Scientist: An arginine in one of the target's loops meets two binder helices at once. The target is a glutaredoxin family protein from a Thermoleophilia bacterium, and the design is a 93-residue minibinder.

Target sequence: MPESPLLTVYTAHNCSLCDDVREVLEPLAPELSLRVEWVHIDGDPELEARWREQIPVGVLEGRRVFKYRVNEHQLRLRIARLRGNP

Starting binder: MSVRAKIAVIERALRRLIEAGRVDASRLSREEQAVFRSLSKEEMKEVRRALGLRLKRAYYEIMRQVASPEQERQLNRASDEVFEEELAREALQ

Structure prediction before any mutation:
């Protein structure tokens, strides 16, 4: 794949679980050439209704890959699978 | 204490914290905190199964604050279940 994979993370202000996920992903994303889109749900009624009780939640190329906590090792494996690396 | 009794304590505590608008372990009694810390690997699975989404998110927030190193390892494994469930679903096609 010539394009870097996209991880969308639904997040909010004043969210300690979300902060923990950010701490894991910030150094990992450049290492893996992973694009991370942070979608803040604060104040958006549709996003709040959809995601408030599920954040932080990560969606990698359209598939949910974590909720509440992120496991770095498993994320690395999932990304490798998308790229066709065994 | 049975896991059913532990779940009841946890549910009541989490509902109280959510109603108060702050899910903070410092607002739990010593006895309540002891219940969270007492959860074994298998008991944490049972709690996760029993709690609805709102209580489940609050549960993870409290465990973030009080979990032992062993509990932390098990919580990390539990978050992988979303990942594992997706793979299993794909295999059933």
């Amino acid at each position: 794949m010539p394009e870097s994979p996209l991880l969308t993370v639904y997040t909010a202000h004043n969210c300690s679980l979300c902060d923990d996920v950010r701490e894991v992903l910030e150094p990992l994303a450049p290492e893996l050439s992973l694009r991370v889109e942070w979608v803040h749900i604060d104040g958006d009624p549709e996003l709040e209704a959809r995601w408030r009780e599920q954040i932080p939640v990560g969606v990698l190329e359209g598939r949910r890959v974590f909720k509440y906590r992120v496991n770095e090792h498993q994320l690395r494996l999932r990304i490798a699978r998308l790229r066709g690396n065994p | 204490m049975s896991v059913r009794a532990k779940i009841a304590v946890i549910e009541r505590a989490l509902r109280r914290l959510i109603e108060a608008g702050r899910v903070d372990a410092s607002r739990l009694s010593r006895e309540e905190q002891a219940v969270f810390r007492s959860l074994s690997k298998e008991e944490m699975k049972e709690v996760r199964r029993a709690l609805g989404l709102r209580l489940k998110r609050a549960y993870y927030e409290i465990m973030r604050q009080v979990a032992s190193p062993e509990q932390e390892r098990q919580l990390n494994r539990a978050s992988d279940e979303v990942f594992e469930e997706e793979l299993a679903r794909e295999a059933l096609q």

Colleague: That is the target's Arg69, reached by Tyr60 on binder helix 4 and by Glu72, Leu75, Asn76 and Ser79 on helix 5. All structures and outcomes here come from a prediction, and real binding may differ. Each trial is compared with the parent, the best design so far.

Scientist: The first trial changes the binder's Gly52 to Glu, in a loop, and Tyr59 to Phe, on helix 4. Neither original residue has a steady target contact. What happens?

Colleague: The pair is strongly disfavored by the calculation, and no reliable pose emerges. Contacts don't explain it. The loop may need glycine's flexibility, but the two edits can't be separated.

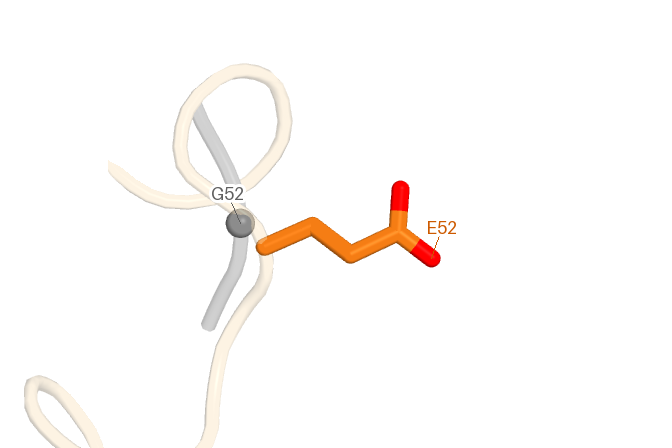
Gly52 to Glu, overlaid on the parent's pose with no target residue near enough to draw; in close-ups, old side chains are gray, new ones orange and target residues blue. Each close-up shows one of several predicted models, with close polar atoms joined by dashes; a bond that most other predictions lack is treated as absent in the text.

Scientist: What about Arg54 to Glu on helix 4? The arginine rests against the target's Glu53.

Colleague: The modelled interaction gets weaker. The new glutamate only grazes Glu53, perhaps because the two are now both negative.

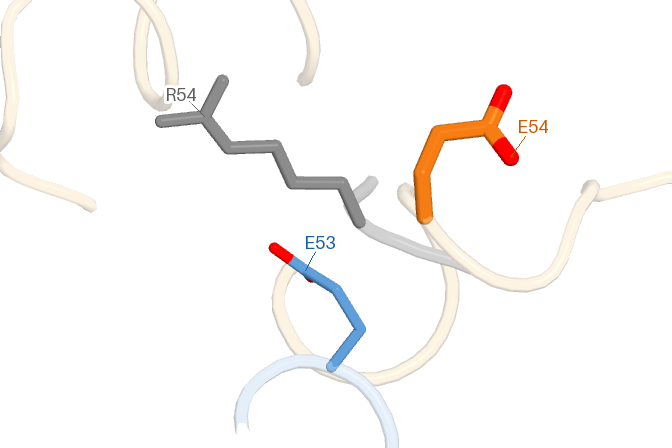
Arg54 to Glu, with the target's Glu53.

Scientist: On the same helix, Glu61 just brushes the target's Ser16 and Leu17. How does Glu61 to Lys fare?

Colleague: It is heavily disfavored by the calculation, which can no longer place the binder with confidence. Such light contacts don't account for so large an effect.

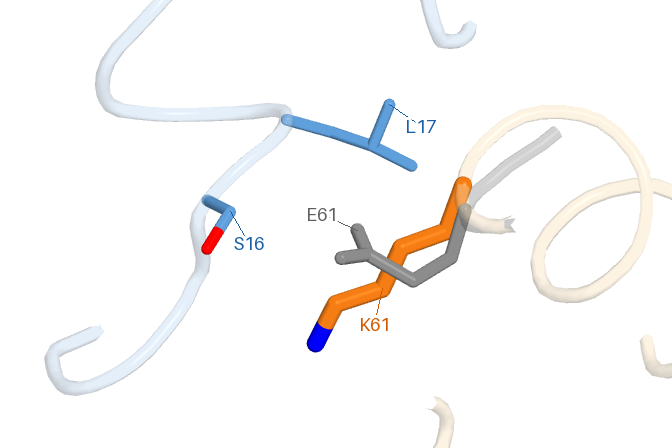
Glu61 to Lys, overlaid on the parent's pose, with the target's Ser16 and Leu17.

Scientist: And Asp80 to Gln, where helix 5 touches the target's Gln74?

Colleague: The modelled interaction is essentially unchanged, and the edit isn't kept. Gln80 has no steady contact and the binder sits differently, so the tie says little about this position.

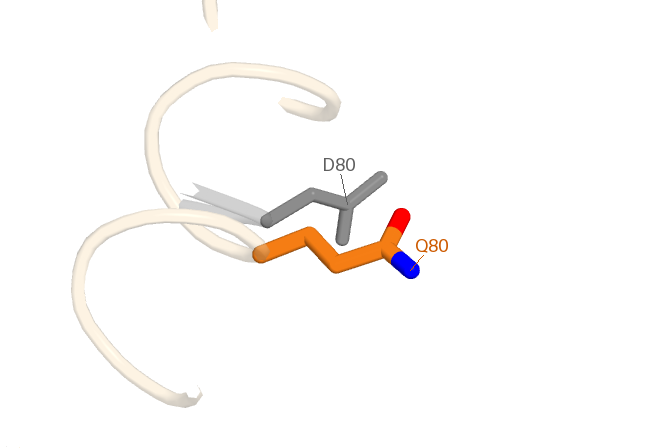
Asp80 to Gln, with the old binder overlaid on the new pose and no target residue near enough to draw.

Scientist: Arg77, also on helix 5, has no steady target contact. What does Arg77 to Glu do?

Colleague: The calculation favors it, and it becomes the parent. Glu77 makes a backbone hydrogen bond with the target's Gln74. Negative charge may also suit a helix facing the target's Arg69 and Arg78.

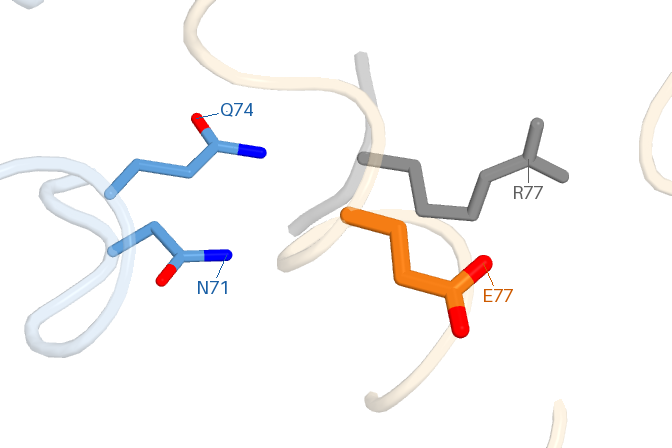
Arg77 to Glu, with the target's Asn71 and Gln74.

Scientist: Now take Tyr60 to Val with Glu61 to Tyr. In this parent, Tyr60 lies against the target's Leu17, Tyr68 and Arg69, and Glu61 touches Leu17.

Colleague: The modelled interaction gets much weaker, with no dependable pose. Valine is probably too short to span what the tyrosine ring covers, but the edit at 61 could equally be responsible.

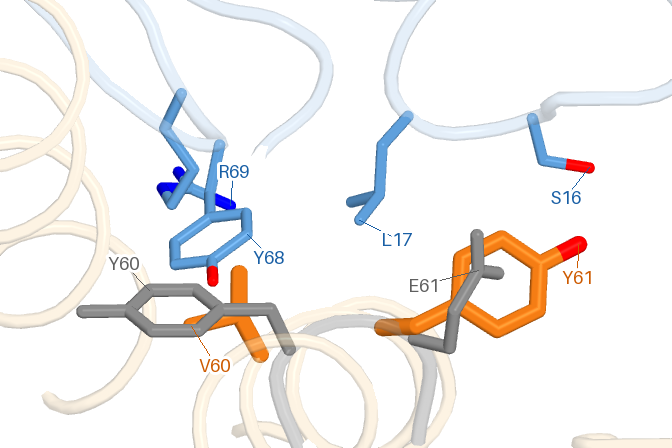
Tyr60 to Val and Glu61 to Tyr, overlaid on the parent's pose, with the target's Ser16, Leu17, Tyr68 and Arg69.

Scientist: What of Glu61 to Ala with Glu86 to Ile? Glu61 meets the target's Leu17, while Glu86 on helix 5 forms a salt bridge with its Lys67.

Colleague: This combination is sharply disfavored by the calculation, and the binder's placement becomes uncertain. Isoleucine can't pair with lysine's charge, though position 61 changes too, so the cause stays open.

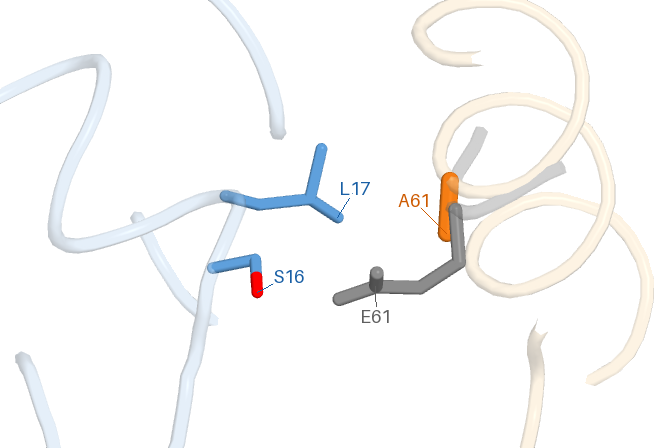
Glu61 to Ala, overlaid on the parent's pose, with the target's Ser16 and Leu17.

Scientist: Another trial pairs Glu72 to Gln with Asn76 to Asp. Glu72 has a salt bridge to the target's Arg69, and Asn76 a backbone hydrogen bond with its Asn71.

Colleague: The modelled interaction gets stronger, and both edits carry forward. Asp76 takes over the salt bridge, while Gln72 hydrogen-bonds to Arg69, including through the backbone. The binder's Val82 gains contact with the target's Lys67, and Asp80 leaves Gln74. Moving the charge a turn along the helix may suit Arg69 better, but neither edit can be credited alone.

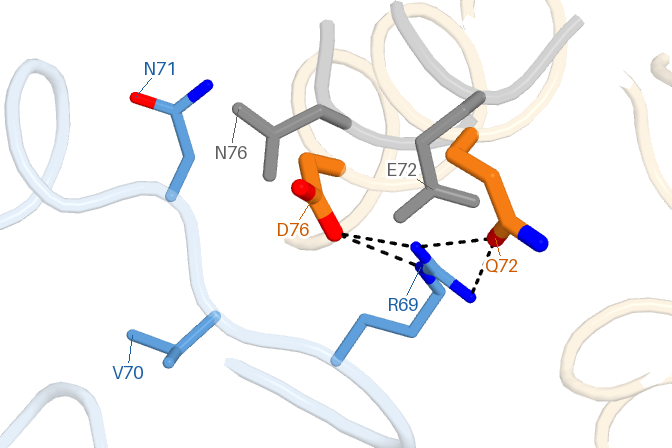
Asn76 to Asp and Glu72 to Gln, with the target's Arg69, Val70 and Asn71.

Scientist: The binder's Arg64, on helix 4, lies along the target's Ser16, Leu17 and Asp20, forming a salt bridge with the aspartate. What about Arg64 to Leu?

Colleague: That is disfavored by the calculation. Leucine touches the same residues but has no charge to offer Asp20, which suggests that covering this patch isn't enough. The binder's Arg57 also loses a hydrogen bond to the backbone of the target's Arg52.

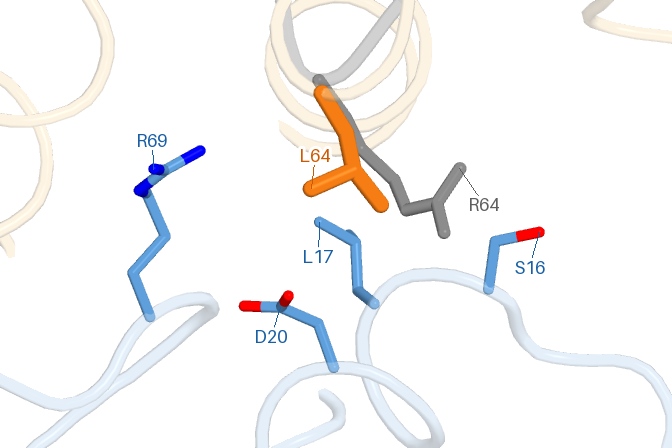
Binder Arg64 to Leu, with the target's Ser16, Leu17, Asp20 and Arg69.

Scientist: How does Glu77 to Tyr do, given the glutamate's backbone hydrogen bond with the target's Gln74?

Colleague: The modelled interaction becomes far weaker. The binder takes a different pose, in which Tyr77 has no steady contact. A backbone bond needn't depend on the side chain, so the lost charge may be what matters.

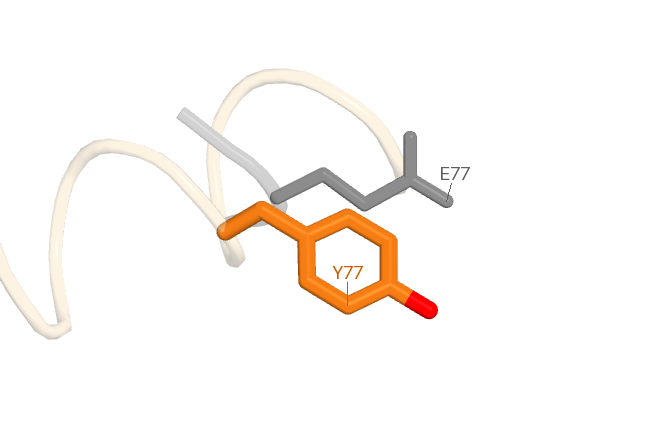
Glu77 to Tyr, with the old binder overlaid on the new pose and no target residue near enough to draw.

Scientist: Further along helix 5, Phe83 sits against the target's own Arg64, in a strand. What comes of Phe83 to Met?

Colleague: It is favored by the calculation and joins the parent. Met83 lies along the target's Arg64, Val65 and Phe66, probably because a flexible chain follows the strand better than a rigid ring. The binder's Asp80 regains Gln74 and Asp76 adds a backbone hydrogen bond with Asn71, while Ser79 and Val82 lose their contacts with Arg69 and Lys67.

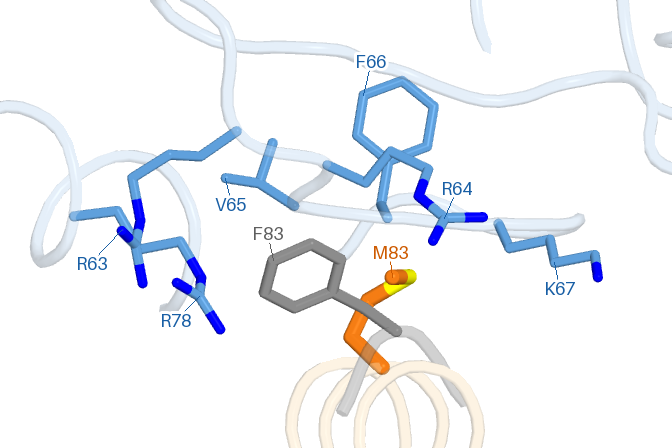
Phe83 to Met, with the target's Arg63, Arg64, Val65, Phe66, Lys67 and Arg78.

Scientist: And the binder's Arg64 to Tyr? The arginine still covers the target's Ser16 and Leu17 and pairs with Asp20.

Colleague: The calculation strongly disfavors it and finds no convincing pose. Like leucine, tyrosine can't make the salt bridge, and its bulky ring may fit poorly as well.

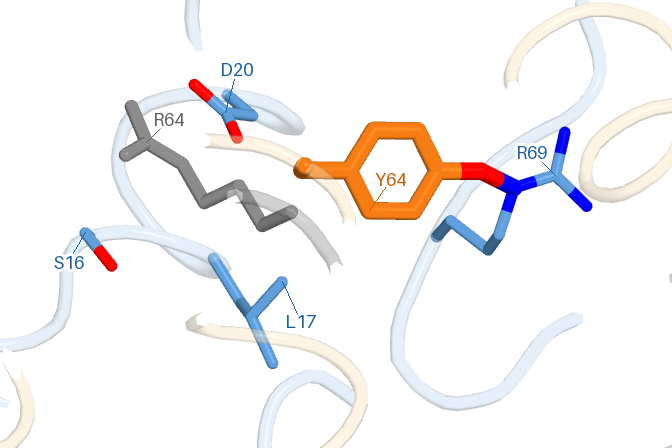
Binder Arg64 to Tyr, with the target's Ser16, Leu17, Asp20 and Arg69.

Scientist: What happens with Asp76 to Gly? The aspartate has the salt bridge to the target's Arg69 and a backbone hydrogen bond with Asn71.

Colleague: The modelled interaction gets a great deal weaker. The pose changes, and Gly76 holds no steady contact. Glycine leaves Arg69 without this partner and may also loosen the helix.

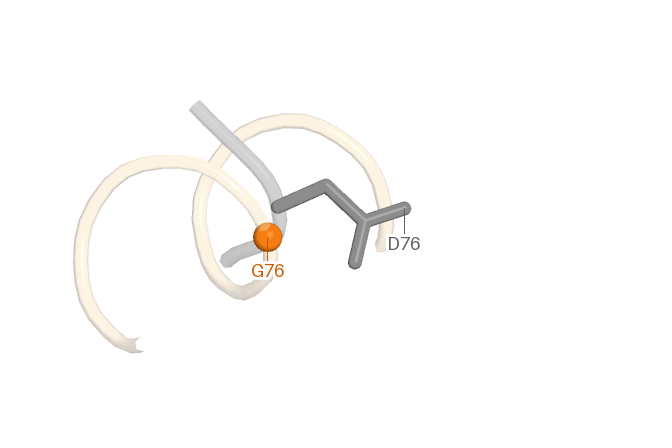
Asp76 to Gly, with the old binder overlaid on the new pose and no target residue near enough to draw.

Scientist: Suppose it is Asp76 to Tyr, along with Leu87 to Ile? Asp76 has those same bonds, and Leu87 on helix 5 only skims the target's Arg64.

Colleague: Together they are disfavored by the calculation. Tyr76 hydrogen-bonds to the target's Arg69, touches Val70 and Asn71, and makes a backbone bond with Gln74, while Ile87 settles against the target's Arg64. But the salt bridge is gone, and the binder's Arg57 loses its hold on Glu53 and Ile55 and nears the like-charged Arg52. The added contact seems not to repay those losses, though neither edit is isolated.

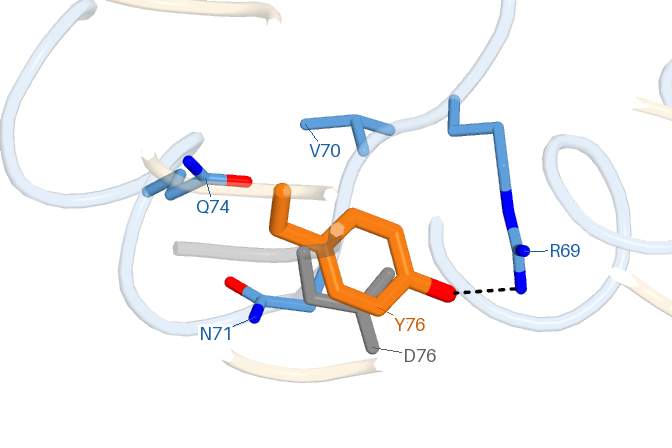
Asp76 to Tyr, with the target's Arg69, Val70, Asn71 and Gln74.

Scientist: What does Glu77 to Tyr do in the parent that has Met83? Glu77 still has its backbone bond with the target's Gln74.

Colleague: Again the modelled interaction is much weaker, this time without any trustworthy pose. That fits a preference for negative charge here, with both arginine and tyrosine faring worse than glutamate.

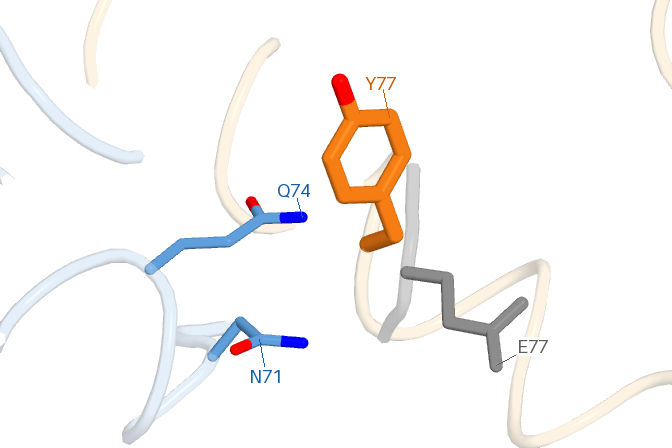
Glu77 to Tyr, overlaid on the parent's pose, with the target's Asn71 and Gln74.

Scientist: And Arg54 to Glu in this parent, where the arginine still leans on the target's Glu53?

Colleague: The calculation neither favors nor disfavors it, so the parent stands. Glu54 hardly reaches Glu53, and the binder's Leu53 loses contact with the target's Gln54. The earlier penalty apparently depends on the rest of the design, so charge repulsion can't be the whole story.

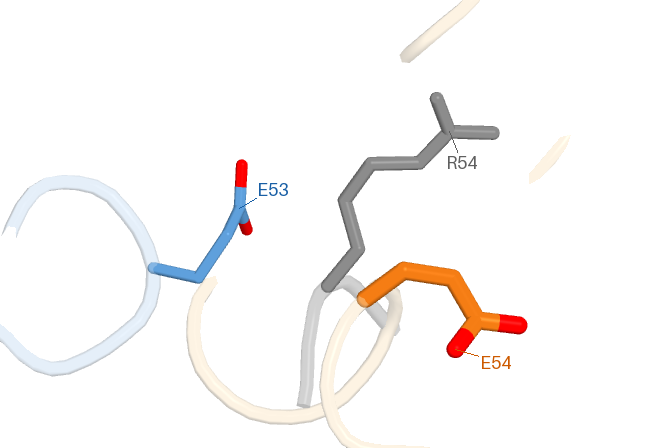
Arg54 to Glu, with the target's Glu53.

Scientist: What about Glu61 to Thr, where the glutamate touches the target's Leu17?

Colleague: It is strongly disfavored by the calculation, leaving the pose unresolved. Threonine is shorter and less suited to helices, but lysine is long and helix-friendly and fares badly too. Glutamate's charge may matter, though the contacts don't show how.

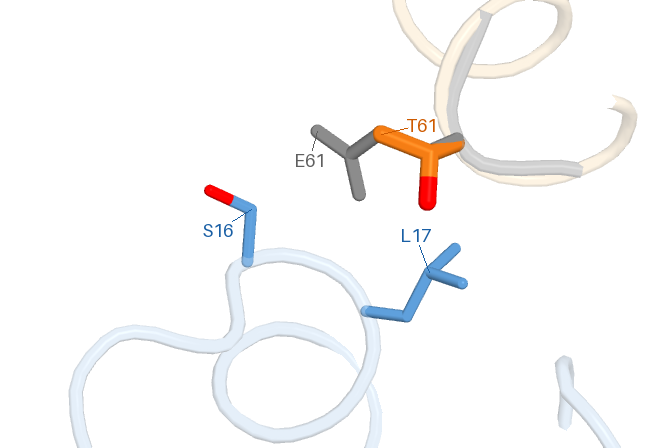
Glu61 to Thr, overlaid on the parent's pose, with the target's Ser16 and Leu17.

Scientist: Which design is best overall?

Colleague: The one carrying Arg77 to Glu, Glu72 to Gln, Asn76 to Asp and Phe83 to Met, all on helix 5. Its modelled interaction is far stronger than the starting design's, and its interface is confidently predicted.

Final binder: MSVRAKIAVIERALRRLIEAGRVDASRLSREEQAVFRSLSKEEMKEVRRALGLRLKRAYYEIMRQVASPEQQRQLDEASDEVMEEELAREALQ

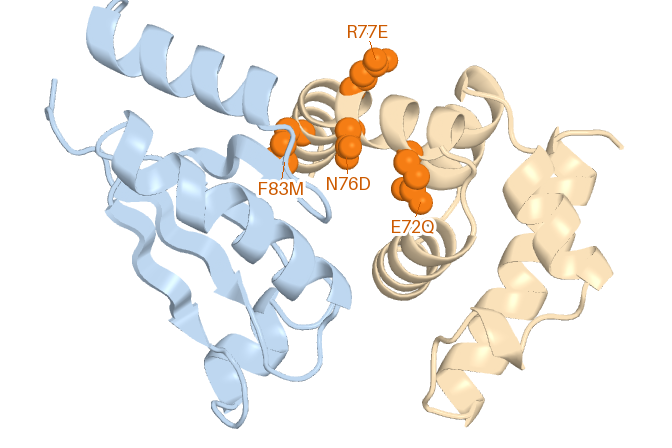
The whole final complex, with the target pale blue, the binder pale orange and the side chains that differ from the start as orange spheres.

Scientist: So what does this target want from a binder?

Colleague: On helix 5, the predictions favor acidic and polar side chains facing a positive surface. The binder's Asp76 and Gln72 together hold the target's Arg69, Glu77 meets Gln74, and flexible, nonpolar Met83 follows the target's strand. Asp80, Glu86 and Glu90 pair with the target's Arg78, Lys67 and Arg64 respectively, though the trials don't establish how much each contributes.

On helix 4, they favor a long, positive side chain at binder position 64 for the target's Asp20, and glutamate at 61 beside Leu17. The best design also keeps Tyr60 across the target's Leu17, Tyr68 and Arg69, and Arg57 bonded to the backbone of Ile55. The predictions argue against leucine or tyrosine at binder position 64, glycine at 76, tyrosine at 77 and every replacement tried at 61. Where a salt bridge is traded for uncharged contact, the modelled interaction tends to get weaker.